Editing a nanobody against a DUF6869 domain-containing protein

The surface this nanobody covers is mostly helical, with hydrophobic side chains lying among charged ones. It belongs to the target, a DUF6869 domain-containing protein from Paracoccaceae. All structures and effects described here come from computation, not from experiment.

Target sequence: MSTPLPPELLTKFKDEPDCPAGTVTIDDLAAHWLAAPLGDQPNWAQSCVFVIGEVPGWAWEFVTCALPRLATPIHAVILAAGPLEDLIQAHGLFMIDQIEALAQTSARFRYVLSGVEFYDTDDAAEIDMFERLAKLRGPAMKSGIPVGGPLPAADGVVSVD

Starting nanobody: QVQLVESGGGLVQAGGSLRLSCAASGFTGSIGSTYWYRQAPGKEREWVAAISSGTGRTRYADSVKGRFTISRDNAKNTVYLQMNSLKPEDTAVYYCNVDEVISLSGYDDYWGQGTQVTVSA

Here is the predicted structure of the unmutated complex.
Amino acid sequence: MSTPLPPELLTKFKDEPDCPAGTVTIDDLAAHWLAAPLGDQPNWAQSCVFVIGEVPGWAWEFVTCALPRLATPIHAVILAAGPLEDLIQAHGLFMIDQIEALAQTSARFRYVLSGVEFYDTDDAAEIDMFERLAKLRGPAMKSGIPVGGPLPAADGVVSVD
Amino acid sequence: QVQLVESGGGLVQAGGSLRLSCAASGFTGSIGSTYWYRQAPGKEREWVAAISSGTGRTRYADSVKGRFTISRDNAKNTVYLQMNSLKPEDTAVYYCNVDEVISLSGYDDYWGQGTQVTVSA
């Protein structure tokens, strides 16, 4: 059961086109976010994703809800370069075990993770985190371009050695 | 309780610069994102810029990209909007808006009173 967004957050955007009148879960948000056109002003869904990114549990649920909904390599690029990269930057040290666990079983998640850019750091814990993540992804997407082939199936598994 | 103190507005000639400040205090939860919005007379309020307290990621409306910079001084709990190369079209009341995230189910946001920016031709 997906977590509902706080009603007060939706009230902020109630007058925008396509903002739902009722309860919106994080899973619903993922669907709307993937369907949203790229534009000059963030729509309600993009704004909500920005807000929930501040809370590790909400940010992780969003990524895990969006993952099975990806339909194209471009969807994978926007998930990688946006919400997943933000999650790693803000919460990666706290979330590293969950990130690794998903990457060990999901081929699609490894594909998305390959599109995340790592930042430079002198912090030993962050260096360790990036070394762990680097072992779990395929060839990196080049500057947000999906060069790693077709989007893996949502239920595709990673070979265990 | 929660207080937002905006400052830095004023009258400036086209091509000039202003720096807006939004100083926040009184929060009991985590301060989330800070936003700048603006509203010109007879127009709808529009989003201008945002900064995440967690990631430091910044976003800008296309109309201000390259001219405006949002930044945060964590020590002062203050968010700035540096506005360069100002145009008459930037004339508006500028508002800061701050999220407060208390828990997974807790969310509030707060608005400042607004500060007038007037750009003369």

Numbering runs sequentially along each chain, not by an antibody scheme. Initially, the binder's CDR1 and CDR2 meet the target's F50 and E54, CDR2 reaches D86 and Q89, and CDR3 covers L9, K12, V51 and W58. Edited residues are always the binder's, and the residues they touch are the target's. Each candidate is compared with the reference, the best design so far.

The first candidate is G32P/S52I/T55I. G32 grazes the target's E54, S52 lies against F50 and hydrogen-bonds to E54, and T55 meets D86 and Q89. The combination is predicted to be very harmful. No reliable complex emerges; proline may strain CDR1, or the isoleucines may crowd CDR2.

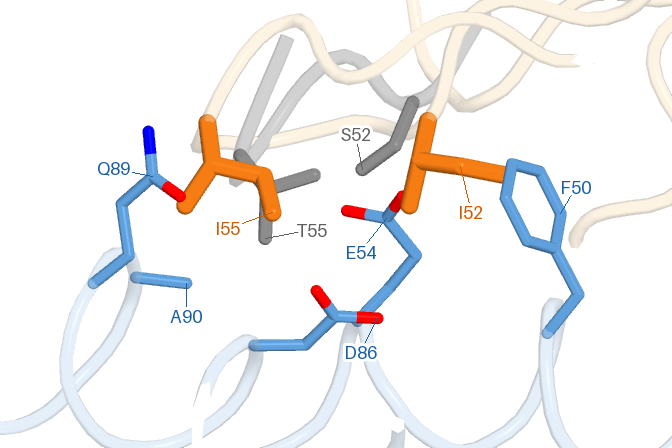
T55I and S52I, overlaid on the earlier pose near target F50, E54, D86 and Q89, with old side chains gray, new ones orange and target residues blue. These views use one predicted model apiece and draw its polar contacts as dashes; the description keeps to bonds found in a majority of the models.

G32F/Y107L changes the same glycine and a tyrosine resting on the target's P6, E8, L9 and V51. This candidate is predicted to bind more weakly. Its placement is uncertain, but leucine may cover that broad patch less well than a ring.

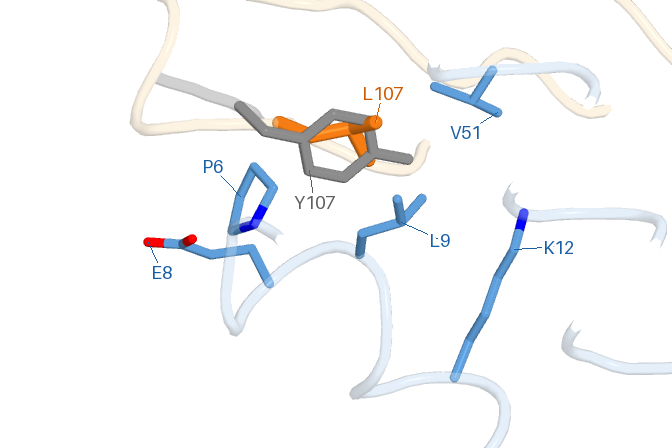
Y107L beside target P6, E8, L9, K12 and V51.

N97R/Y107W alters that tyrosine along with N97, which hydrogen-bonds to the target's K12. It is a poorer predicted binder. The model cannot position it confidently, though arginine beside lysine would plausibly be repelled.

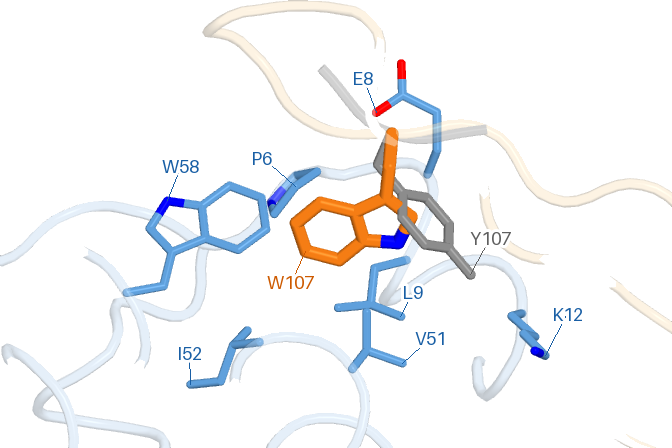
Y107W on the earlier pose, near target P6, L9, K12, V51 and W58.

In S33G/T55V/D99S, S33 gives up its place against the target's F50 and E54, T55 changes beside D86 and Q89, and D99 is replaced at its salt bridge with K12. The set is predicted to impair binding. No dependable pose results, perhaps because glycine offers no side chain and serine no charge.

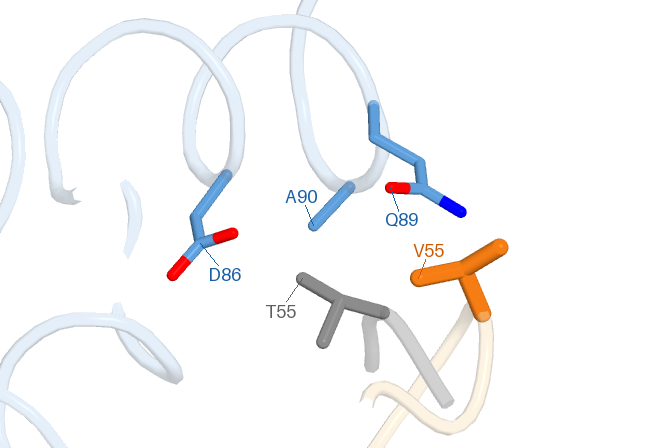
T55V on the earlier pose, near target D86, Q89 and A90.

G32R/L104F/Y107R edits the glycine near the target's E54, the leucine against W58 and the tyrosine over L9 and V51. The result is weaker predicted binding. The pose is unresolved, but a positive charge may suit the largely nonpolar patch near K12 poorly.

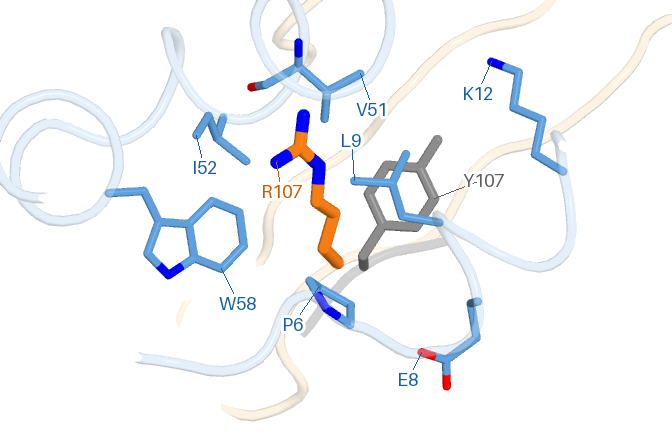
Y107R on the earlier pose, near target P6, E8, L9, K12 and V51.

S33R/R59I replaces the serine at the target's F50 and E54 and an arginine that brushes F50. It is predicted to bind far more weakly. With no trustworthy structure, one can only suspect that arginine is too long for position 33.

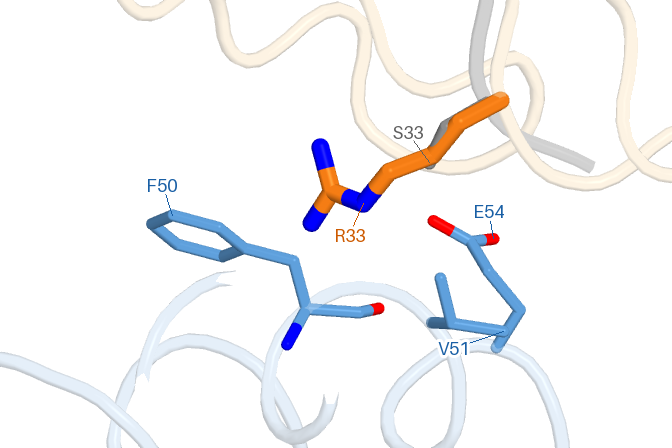
S33R beside target F50, V51 and E54.

D99F/S105E changes the salt-bridge partner of the target's K12 and a serine at the edge of W58. These edits are predicted to impair binding severely. The binder finds no convincing placement, possibly because K12 loses its countercharge.

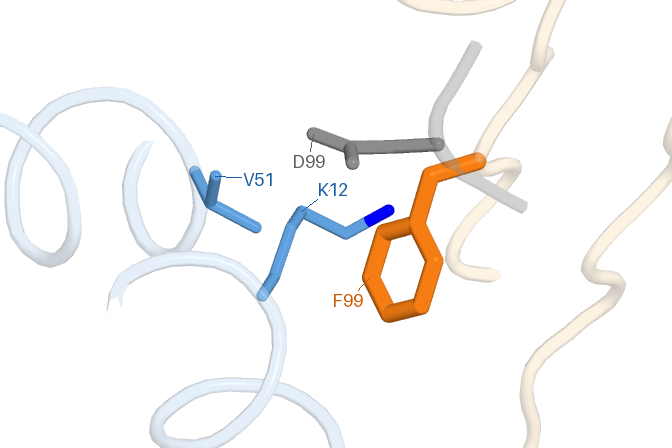
D99F beside target K12 and V51.

S33V/T55V returns to the serine at the target's F50 and E54 and the threonine at D86 and Q89. This is a much better predicted binder and becomes the reference. The binder's V33 contacts F50 and V51, while its V55 stays against D86 and Q89. The pose shifts, bringing the binder's Y35 onto K12, F13 and S47. The hydrogen bonds from positions 33 and 52 to E54 disappear, suggesting that compact hydrophobic contact outweighs them, although neither edit is tested alone.

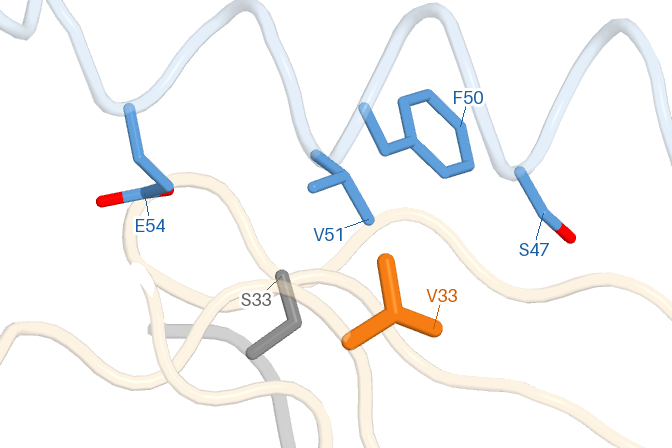
S33V beside target S47, F50, V51 and E54.

On this reference, I31N/G32E/S103W alters peripheral residues: I31 and G32 skim the target's E54, and S103 skims its V55. The change is predicted to be harmful. W103 gains contact with the target's V55 and P56, but E32 finds no steady partner and the binder shifts, pulling Y35 off K12, F13 and S47. The gain at the rim apparently does not repay that loss.

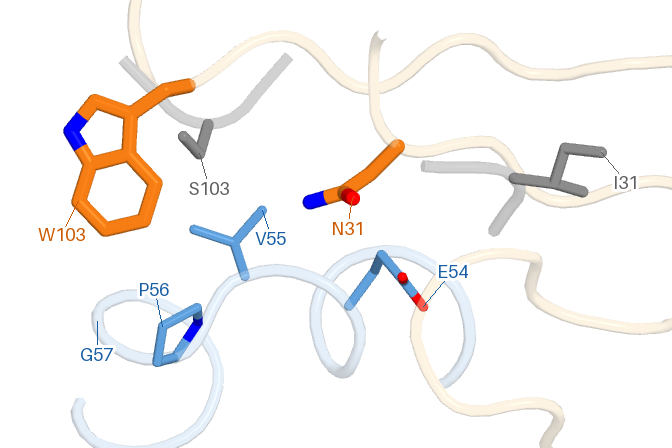
S103W and I31N near target E54, V55, P56 and G57.

S52T/Y107L changes S52, against the target's F50, and Y107, which covers P6, E8, L9 and V51 and now hydrogen-bonds to K12. Predicted binding is much weaker. T52 touches F50 and E54, but in a shifted pose L107 moves to the target's V55 and W58, and the binder's V33 leaves F50. Uncovering the patch around L9 is a likely cost.

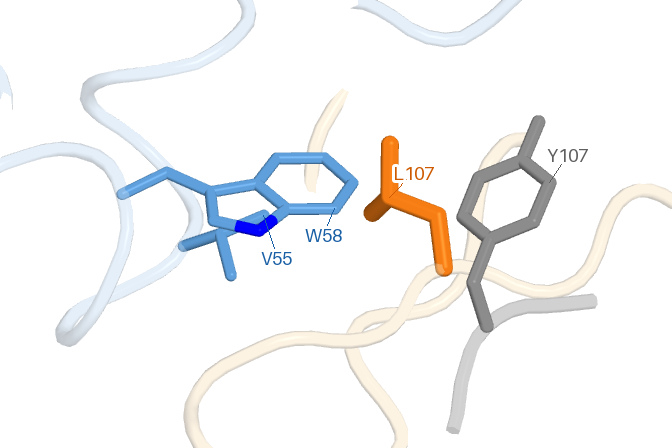
Y107L near target V55 and W58, with the old binder overlaid on the new pose.

S53R/R57K/S103M edits serines lightly touching the target's E54 and V55, plus R57, which lies against F50, hydrogen-bonds to the A81 backbone and forms salt bridges with E85 and D86. It is a far poorer predicted binder. No credible pose appears; lysine may not sustain arginine's network, but the other edits could matter as much.

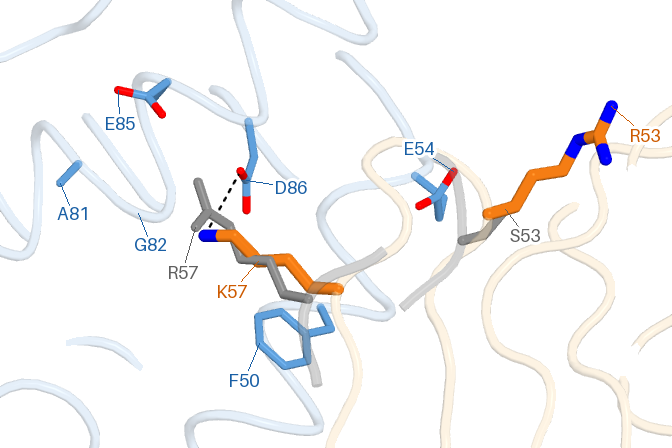
R57K and S53R near target F50, E54, A81, E85 and D86.

G32R/D99M/Y107N replaces the glycine near the target's E54, the aspartate at K12 and V51, and the tyrosine over L9. It is predicted to impair binding. The pose moves, and M99 lies against L9, K12 and V51, while R32 and N107 hold no stable contacts. Methionine probably cannot make up for both the salt bridge and the ring.

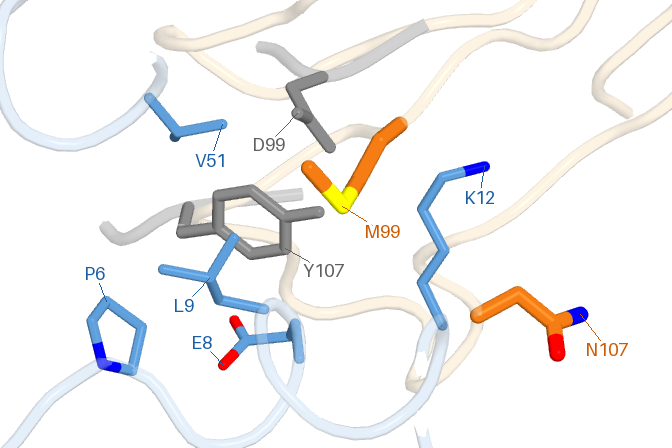
D99M and Y107N near target P6, E8, L9, K12 and V51.

S52T/S105Y pairs an edit against the target's F50 with one at a serine that now lacks a steady partner. The pair is predicted to be very harmful. Its pose is uncertain, and the known contacts do not explain the result.

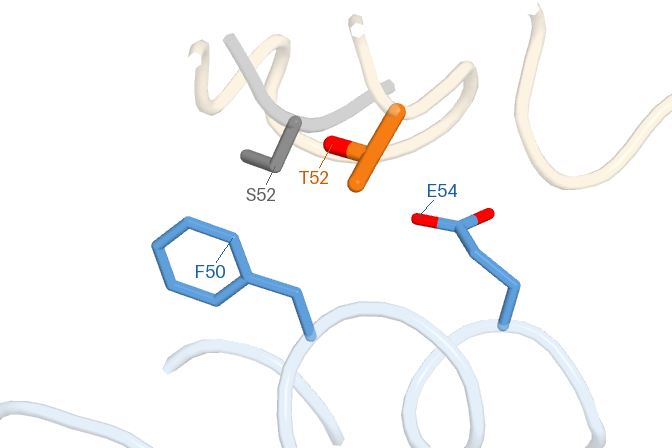
S52T beside target F50 and E54.

Y35H/S52T/D99L changes the tyrosine on the target's K12, F13 and S47, the serine on F50 and the aspartate paired with K12. This candidate is predicted to bind far more weakly. No firm pose is found, perhaps because two partners of K12 change at once.

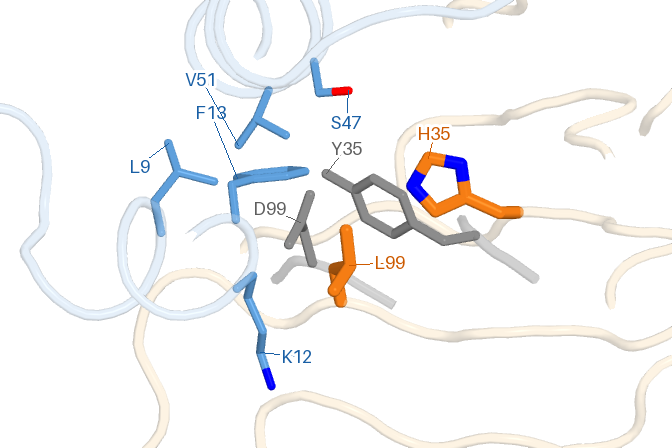
D99L and Y35H near target L9, K12, F13, S47 and V51.

R57P/Y107L replaces the arginine at the target's E85 and D86 and the tyrosine over L9 and V51. Predicted binding is greatly impaired. The complex cannot be modelled with confidence; proline forms no salt bridges, and leucine may weaken the other end of the interface.

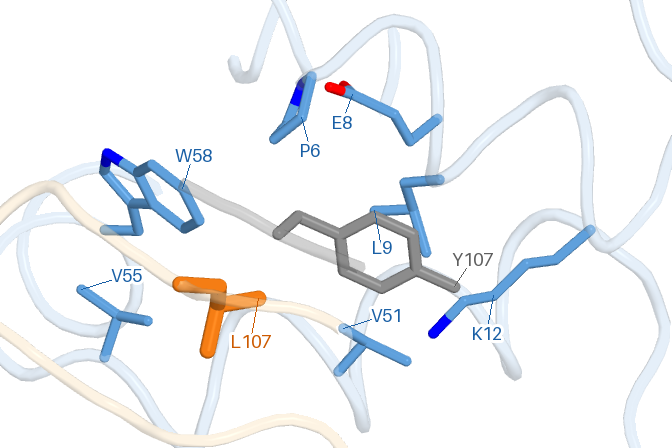
Y107L near target P6, L9, K12, V51 and W58.

Y35R/S103G/D109F alters the tyrosine on the target's K12, F13 and S47, the serine near its V55, and D109, another salt-bridge partner of K12. The trio is predicted to be strongly harmful. The placement is unreliable, but adding positive charge and removing negative charge around a lysine is a plausible cause.

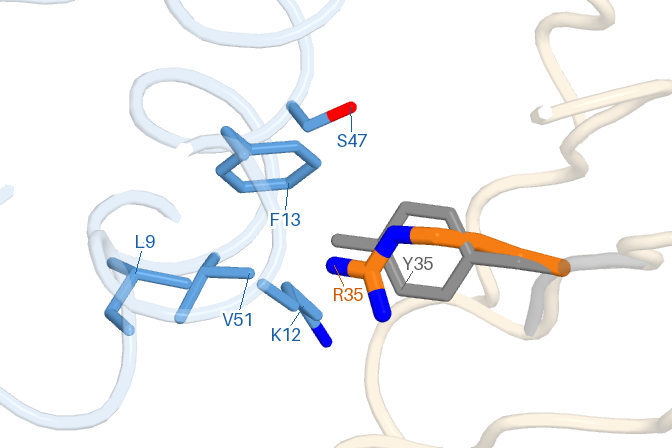
Y35R on the earlier pose, near target L9, K12, F13 and S47.

R57K/S103Y/Y107W revisits the arginine at the target's E85 and D86, the serine near its V55 and the tyrosine over L9. Together the edits are predicted to be harmless, with no clear gain, so the reference stays. In a shifted pose, K57 keeps only the D86 salt bridge and Y103 grazes P56, while W107 covers the old patch and reaches W58. Wider aromatic contact may offset the thinner polar network.

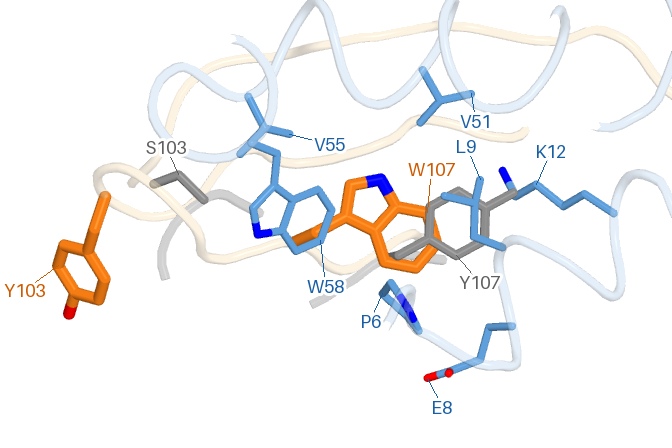
Y107W and S103Y near target P6, L9, K12, V51, V55 and W58.

T34M/S52T/G54S changes the serine on the target's F50 and two residues without steady contacts. This candidate is predicted to bind far more tightly and becomes the reference. The binder's S54 hydrogen-bonds to the target's E54 through backbone and side chain, T52 stays on F50, and M34 has no stable partner. Elsewhere, the binder's V55 reaches A90 and its R59 bonds to N43 and S47, though Y35 leaves F13 and S47. The new hydrogen bonds probably help, but the edits cannot be separated. S52T also occurs in much poorer predicted binders, so an edit's company matters.

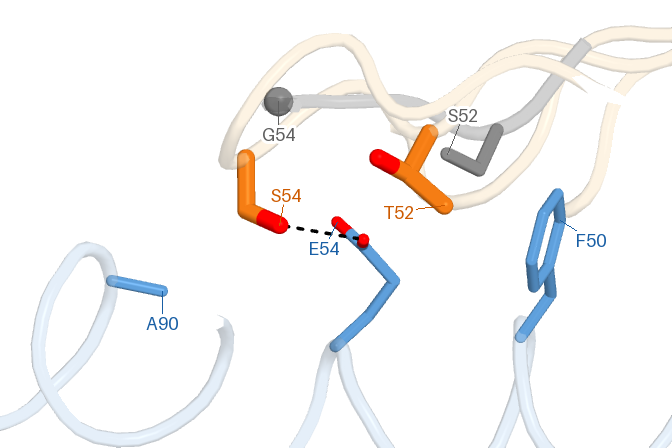
S52T and G54S near target F50, E54 and A90.

The best design overall carries S33V/T34M/S52T/G54S/T55V. It is a much better predicted binder than the start, with a confidently modelled interface.

Final nanobody: QVQLVESGGGLVQAGGSLRLSCAASGFTGSIGVMYWYRQAPGKEREWVAAITSSVGRTRYADSVKGRFTISRDNAKNTVYLQMNSLKPEDTAVYYCNVDEVISLSGYDDYWGQGTQVTVSA

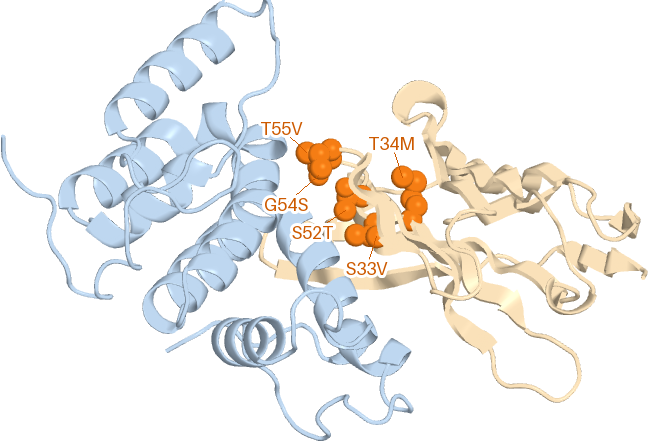
The final complex, with the target pale blue, the binder pale orange and side chains that differ from the start as orange spheres.

Against this target, the predictions favor compact binder side chains around F50 and V51, such as V33, A50 and T52. They favor a small hydrogen-bond donor at binder position 54 for the target's E54, and valine at binder position 55 against D86, Q89 and A90. The binder's R57 suits the acidic E85 and D86, and its R59 suits the polar N43 and S47. The target's K12 is best served by the binder's Y35, N97, D99 and D109, while the patch around P6, L9 and V51 appears to want a large aromatic at binder position 107. The binder's V101 and L104 give hydrophobic cover to the target's V55 and W58.

Because every candidate combines edits, the cautions are tentative. The predictions argue against removing acids or adding arginine near the target's K12, and, in the binder, against replacing G32, placing a long side chain at position 33, putting proline at position 57 or losing the ring at position 107.